Researcher: The target is the SUKH-4 immunity protein from Streptomyces: MIAPVTAELLRGVFPAEQIARTPLDRQSAILGHTASRAFLADIGIPVAEGVLFEIRDDLADGLTPLLSHRPAADFSEYEGAPADFGHWIHLGKAVYSDIALDGTTGIVYDINDEVRAIQPMHTDLSSMVYGMWLLEKRRADYAPQGLNEMLPVEETERIADEIQAELSGIDPLPFAGPGWWEGVVADIAGGMW

The starting nanobody, numbered sequentially along its chain, is: QVQLQESGGGLVQPGGSLRLSCAASGDINEFYAMGWYRQSPGKQRELVATIRGNGATRHVYSVKGRFTISRENAKNAWYLQMNSLKPEDTGVYYCHAKLDMWESSWGQGTQVTVSS

A model of the two together, with the target as the first chain:
């Protein structure tokens, strides 16, 4: 795991009841990546409202194969589609994407229906959860509590740059090219958080 | 549920101008932010410009000096004035509103085509 995520780090910004863990005895054999198995059991994923994307509400019950949600044929013309989705796990969704874990490599992917492409988004679960933590940690800085607390554009642009720099310093994938995270920081910079 | 409706898209030659309008069913004085996004063929939807509840504006670098976001409270609408249009501005333009911390709304999109 490439990011310094601990259960204590997450509880600093998320209540414990908003962190979903998958116990080892509920993890499917389709997840063979040992570090990802340990991460899901010991640390977990934030599922709070307003987090990066909508994480599955049934993670505590077990892992959902990607192919139980969508047939492989849906992706036959997608750029970057792997030969085999047999070890892929559905983690959640956003407006135009499914977020999936490759159970062999531990890489987190953005399956993007808008551009019909499957792109690596995070090197591992620790990188993804670090991004979630970073957004929540900074939320009071870029998301006003009311109209009277709106920041100048220069400040939200600075905050967006800081988030990008911090996450890029840990994981090269989120900003390796045009992608999901580029959109997130553009929204923050523009006040569309 | 706030509904947004774009208008003003169309076909225009390079160097021409268009003005997009977004009409809202909710009171735009209550919105945290309002904006315009666009989606070019084969690319992800990208932010173009925002105007905040306090009136502050931001434009992305590629449109700065050519596009201007504005709002008109009396008409409960906001606009994107697009001047000096280029073929690379071609795409579907969506209006978007951030209503509060948790809620946002999208329009259905209007096509802008810049072609000889």
């Amino acid at each position: 795991m490439i990011a310094p995520v601990t259960a204590e780090l997450l509880r600093g910004v998320f209540p414990a009841e908003q962190i979903a863990r998958t116990p080892l005895d509920r993890q499917s054999a389709i997840l063979g990546h040992t570090a990802s198995r340990a991460f899901l059991a010991d640390i977990g994923i934030p599922v709070a409202e307003g987090v990066l994307f909508e994480i599955r509400d049934d993670l505590a019950d077990g892992l959902t194969p990607l192919l139980s949600h969508r047939p492989a044929a849906d992706f036959s013309e997608y750029e970057g589609a792997p030969a085999d989705f047999g070890h892929w796990i559905h983690l959640g969704k956003a407006v135009y994407s499914d977020i999936a874990l490759d159970g062999t490599t531990g890489i987190v992917y953005d399956i993007n229906d808008e551009v019909r492409a499957i792109q690596p988004m995070h090197t591992d679960l620790s990188s993804m959860v670090y991004g979630m933590w970073l957004l929540e940690k900074r939320r009071a800085d870029y998301a006003p509590q009311g109209l009277n607390e709106m920041l100048p554009v220069e400040e939200t642009e600075r905050i967006a740059d800081e988030i990008q720099a911090e996450l890029s310093g840990i994981d090269p994938l989120p900003f390796a090219g045009p992608g999901w995270w580029e959109g997130v920081v553009a929204d923050i910079a523009g006040g569309m958080w | 549920q706030v509904q947004l409706q774009e208008s003003g898209g169309g076909l225009v030659q390079p160097g021409g101008s268009l003005r997009l309008s977004c009409a809202a069913s909710g009171d735009i004085n209550e919105f945290y932010a309002m904006g315009w996004y666009r989606q070019s063929p084969g690319k992800q939807r990208e932010l173009v410009a925002t105007i905040r509840g306090n009136g502050a504006t931001r434009h992305v670098y590629s449109v700065k000096g050519r596009f201007t976001i504005s709002r008109e409270n009396a008409k409960n609408a906001w606009y994107l004035q697009m001047n000096s249009l280029k073929p690379e501005d071609t795409g579907v333009y969506y209006c978007h509103a951030k209503l509060d911390m948790w809620e946002s709304s999208w329009g259905q999109g209007t096509q802008v085509t810049v072609s000889s």

Modeller: All structures and binding effects here are computed predictions rather than measurements.

Researcher: The first candidate combines Y32E in the nanobody's CDR1 with M101F in CDR3. Do they help or hurt?

Modeller: The starting design has no reliable pose, so its residues have no known contacts. The pair is predicted to hurt. The candidate's placement is also uncertain, leaving no structural explanation.

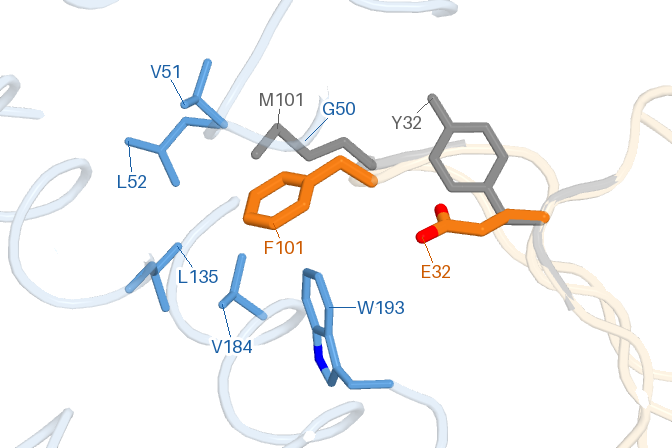
Y32E and M101F near target Leu52 and Trp193, with old side chains gray, new ones orange and target residues blue. Only one of the repeated predictions is pictured each time, with dashes for its possible hydrogen bonds; the text counts only contacts that most of the models share.

Researcher: Give a verdict on R52E with G53N, both in CDR2: tighter, looser or the same?

Modeller: Looser, by prediction. The substitutions reverse a charge and replace a flexible glycine, but neither design docks convincingly enough to show which matters.

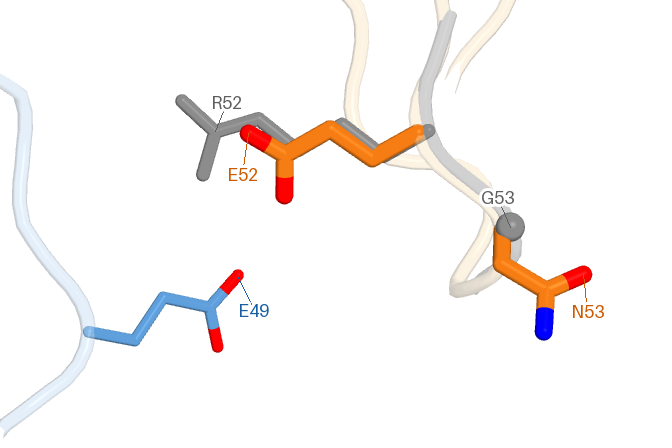
R52E and G53N with target Glu49.

Researcher: True or false: G35N in CDR1 plus K98I in CDR3 binds less tightly than the starting baseline.

Modeller: True, in the prediction. There are no dependable contacts before or after to explain it.

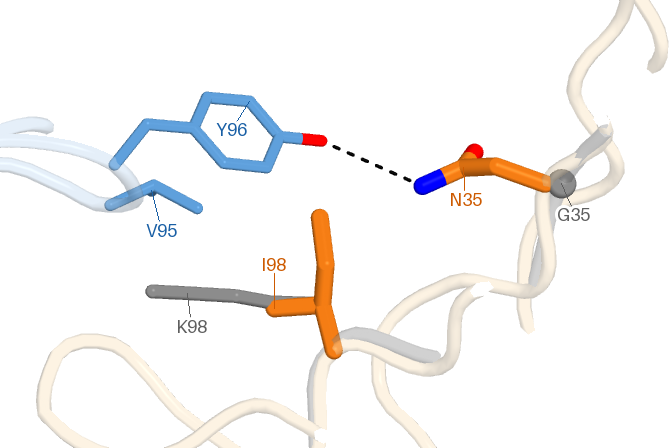
G35N and K98I with target Val95 and Tyr96.

Researcher: Relative to the baseline, does R52K with R58N, in CDR2, make a tighter or looser binder?

Modeller: A looser one is expected. Two arginines go, along with some hydrogen-bonding capacity, but the pose remains unresolved.

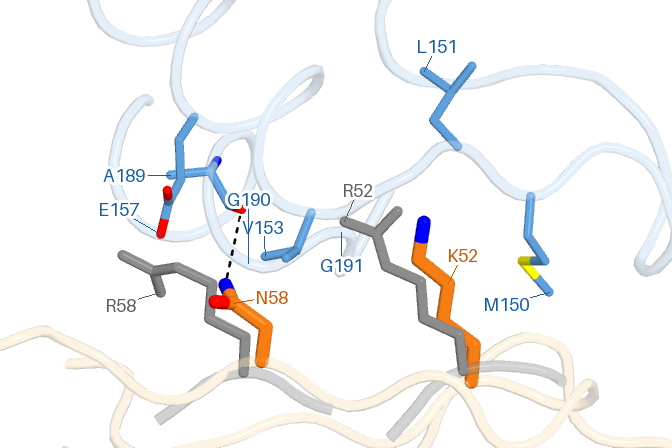
R52K and R58N near target Met150, Val153 and Glu157.

Researcher: Do M34A, G53S and M101F, one in each CDR, help or hurt?

Modeller: They are predicted to hurt. Again no trustworthy pose offers a reason, and the starting design remains the baseline.

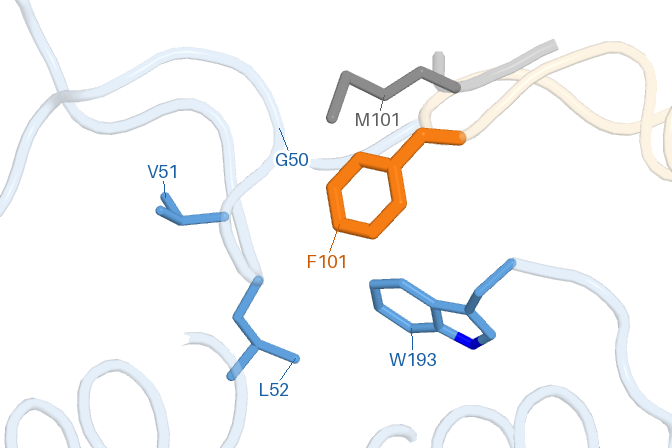
M101F near target Val51, Leu52 and Trp193.

Researcher: What is the verdict on T50V, G53S and N54D, all in CDR2?

Modeller: Predicted binding is tighter, and this becomes the baseline. A credible pose emerges, with the nanobody's Val50 against target Gly190 and Met192. Ser53 grazes target Leu147 and Met150, while Asp54 has no consistent partner. Replacing threonine's hydroxyl with a methyl plausibly suits the nonpolar methionine, though the three substitutions share the credit.

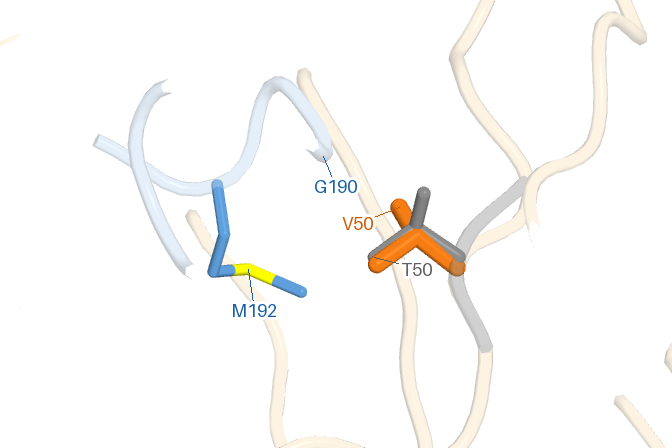
T50V with target Gly190 and Met192.

Researcher: Next come V50L and, in CDR3, H96Y. Both old residues rest on target Met192, and Val50 also meets Gly190. True or false: binding is less tight.

Modeller: True, it is predicted to be much weaker, and the pose becomes unreliable. Both replacements are larger, so they may crowd the space around Met192.

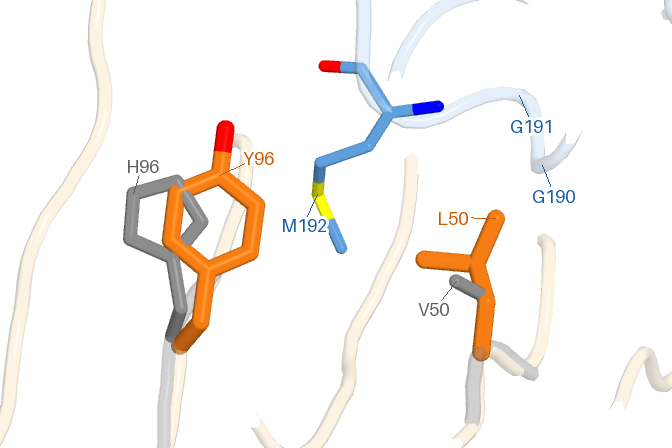
V50L and H96Y, overlaid on the baseline pose, with target Gly190, Gly191 and Met192.

Researcher: Take V50T, S53T and D54S. Val50 lies on target Gly190 and Met192, Ser53 brushes Leu147 and Met150, and Asp54 lacks a partner. Tighter or looser?

Modeller: Far looser in the model, with no convincing placement. Threonine is about valine's size, so its polarity may be the problem at position 50, although the other substitutions could contribute.

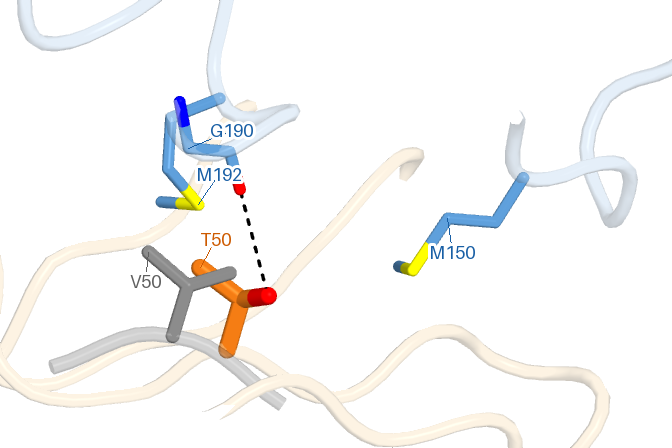
V50T with target Met150, Gly190 and Met192.

Researcher: Now Y32I, G35K and K98R. The nanobody's Tyr32 touches target Gly146, Leu147 and Trp193, its Gly35 just reaches Met192, and its Lys98 lies against Trp193. Help or hurt?

Modeller: They hurt badly, the prediction says, and no clear pose survives. A long, charged lysine in place of glycine may fit poorly beside Met192, but nothing isolates that effect.

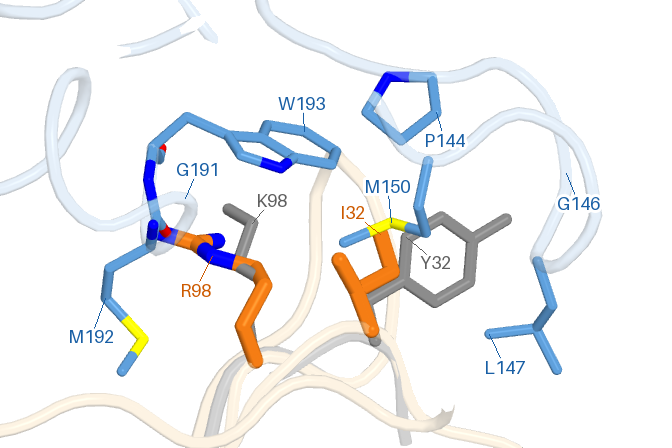
Y32I and K98R, overlaid on the baseline pose, with target Leu147, Met192 and Trp193.

Researcher: The nanobody's Met101 sits against target Arg139 and Trp193. What is the verdict on M101F alone?

Modeller: Looser, as computed, with the pose again in doubt. This time phenylalanine alone is responsible. Perhaps its rigid ring cannot settle where a flexible chain can.

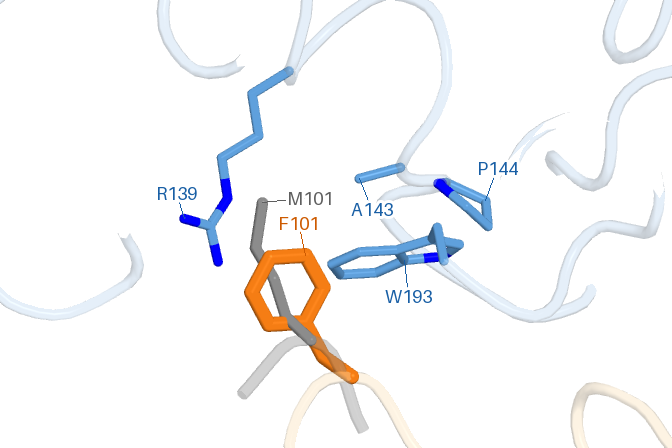
M101F with target Arg139, Pro144 and Trp193.

Researcher: Consider R58N with M101Q. Met101 has those same partners, while Arg58 touches target Val153 and Ala189 and forms a salt bridge with Glu157. True or false: this binds less tightly.

Modeller: False; it is predicted to bind much more tightly and becomes the baseline. Asn58 keeps only the Val153 contact, and the nanobody's Arg52 loses a hydrogen bond to target Thr156. Gln101 lies against target Gln145 and hydrogen-bonds through its backbone to Trp193. A polar side chain may suit position 101 better, though the two substitutions are not separated here.

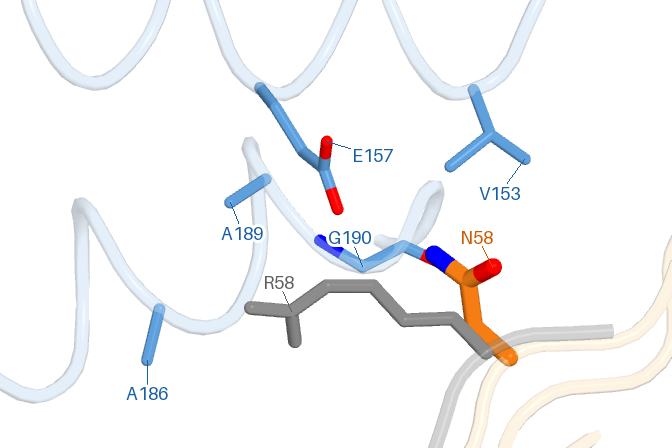
R58N with target Val153, Glu157 and Ala189.

Researcher: Next are Y32N and, in CDR3, A97I. Tyr32 now covers target Pro144, Gly146, Leu147, Met150 and Trp193 and hydrogen-bonds to the Gln145 backbone. Ala97 has no regular contact. Tighter or looser?

Modeller: Tighter by prediction, so both carry forward. Asn32 touches target Trp193 and hydrogen-bonds to its backbone, while Ile97 skims Met192. The nanobody's Lys98 picks up Met192 and its Trp102 reaches target Glu49, though its Tyr37 leaves Met192. Since tyrosine's broad contact proves dispensable, the gain may come from the loops settling differently.

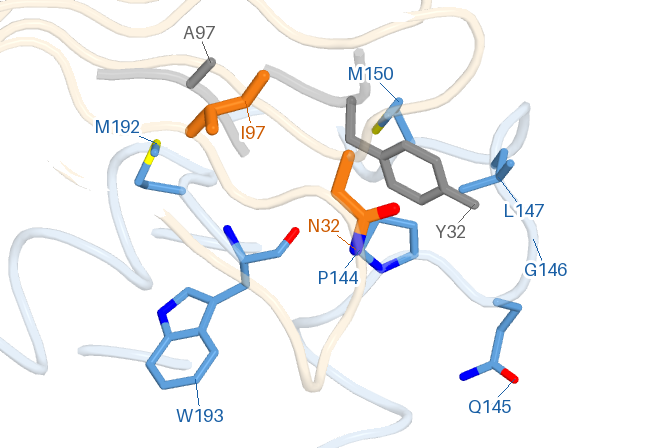
Y32N and A97I with target Leu147, Met192 and Trp193.

Researcher: Do D54G and Q101M help or hurt? In this baseline, Asp54 rests on target Met150 and Gln101 only brushes Arg139.

Modeller: They hurt greatly in the model, and the pose shifts. Gly54 makes a backbone-to-backbone hydrogen bond with target Leu147, and Met101 contacts Gly50, Arg139 and Trp193. The nanobody's Gln1 and Leu47 also gain contacts, but its Asn32 and Tyr37 lose their hydrogen bonds to Trp193 and Asp187. The new contacts apparently fail to make up for those losses.

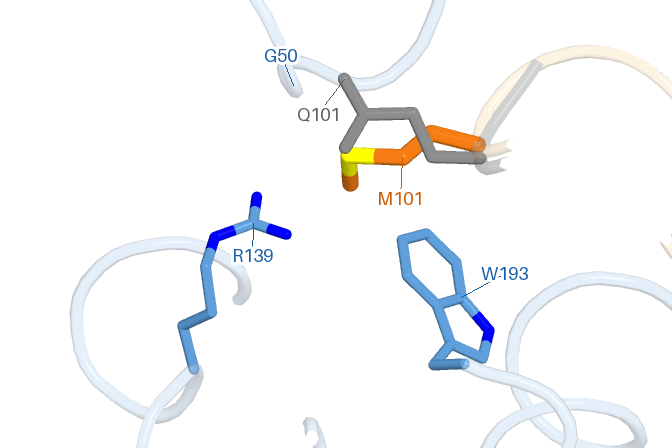
Q101M, with the baseline overlaid on the new pose, near target Gly50, Arg139 and Trp193.

Researcher: Asn58 touches only target Val153. Give a verdict on N58R alone.

Modeller: Tighter, as predicted, and it becomes the baseline. Arg58 lies along target Met150, Val153 and Gly190, hydrogen-bonding to Thr156 and the backbones of Leu151 and Ala189. The nanobody's Arg52 gains bonds to the Leu147 and Gly191 backbones and packs against Trp193. Its Asn32 loses the Trp193 bond, and Asp54 and Trp102 each shed a contact. Arginine's reach and multiple donors probably suit this site, which suggests that the earlier gain from R58N with M101Q came from glutamine.

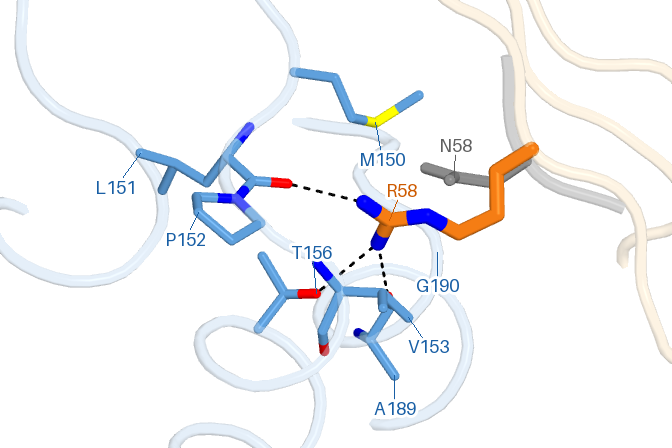
N58R with target Leu151, Val153, Thr156 and Ala189.

Researcher: Take R58K with I97V. Arg58 holds that network, and Ile97 lightly touches target Met192. True or false: binding is less tight.

Modeller: True, it is expected to be far weaker, without a dependable pose. Lysine keeps the charge but probably cannot span the same hydrogen-bond partners. The smaller valine may also contribute.

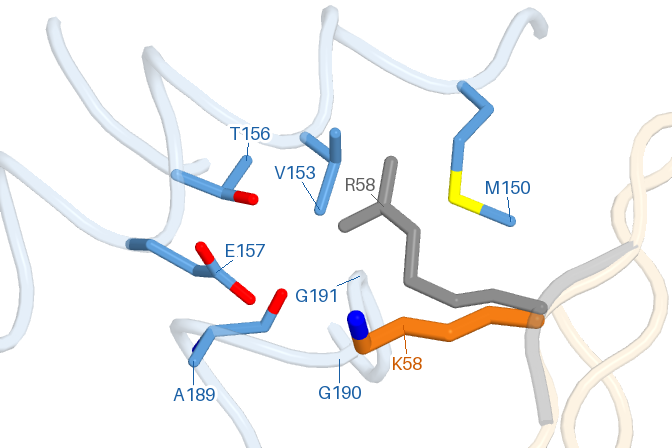
R58K and I97V, overlaid on the baseline pose, with target Val153, Thr156 and Ala189.

Researcher: Which design is best overall?

Modeller: The N58R candidate, which has a confident modelled interface and is predicted to bind far better than the start. It carries Y32N, T50V, G53S, N54D, A97I and M101Q, with the original Arg58 restored: QVQLQESGGGLVQPGGSLRLSCAASGDINEFNAMGWYRQSPGKQRELVAVIRSDGATRHVYSVKGRFTISRENAKNAWYLQMNSLKPEDTGVYYCHIKLDQWESSWGQGTQVTVSS

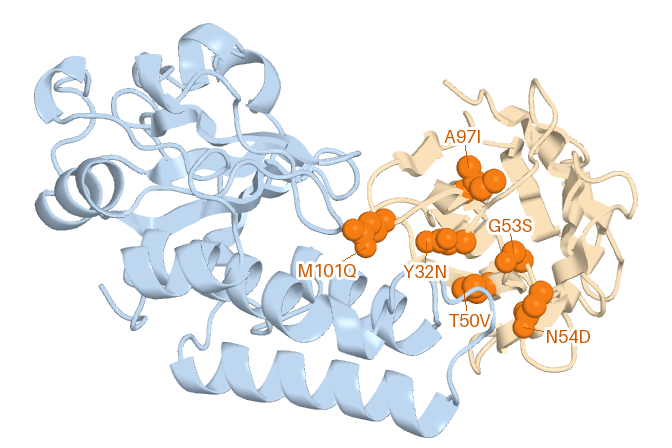
The final complex, with the target pale blue, the nanobody pale orange and side chains that differ from the start as orange spheres.

Researcher: What does this target want from a binder?

Modeller: The predictions favor close packing around target Met192 and Trp193, supplied by the nanobody's Ala33, Tyr37, Val50, His96 and Lys98, with a compact, nonpolar side chain at position 50. They favor arginine at 58, and Arg52 likewise hydrogen-bonds to the target's backbone. Position 101 appears to prefer glutamine, and Asn32 with Ile97 is favored as a pair.

The unchanged framework contributes too: Tyr37 hydrogen-bonds to target Asp187, Gln44 to Asn112, and Arg45 forms a salt bridge with Glu114.

The predictions argue against phenylalanine at 101. Less certainly, because the substitutions come in groups, they disfavor extra bulk near Met192, threonine at 50, lysine at 58 and a return to methionine at 101. The nanobody's Asp54 sits near the like-charged target Glu149, but neither candidate that replaces it improves predicted binding.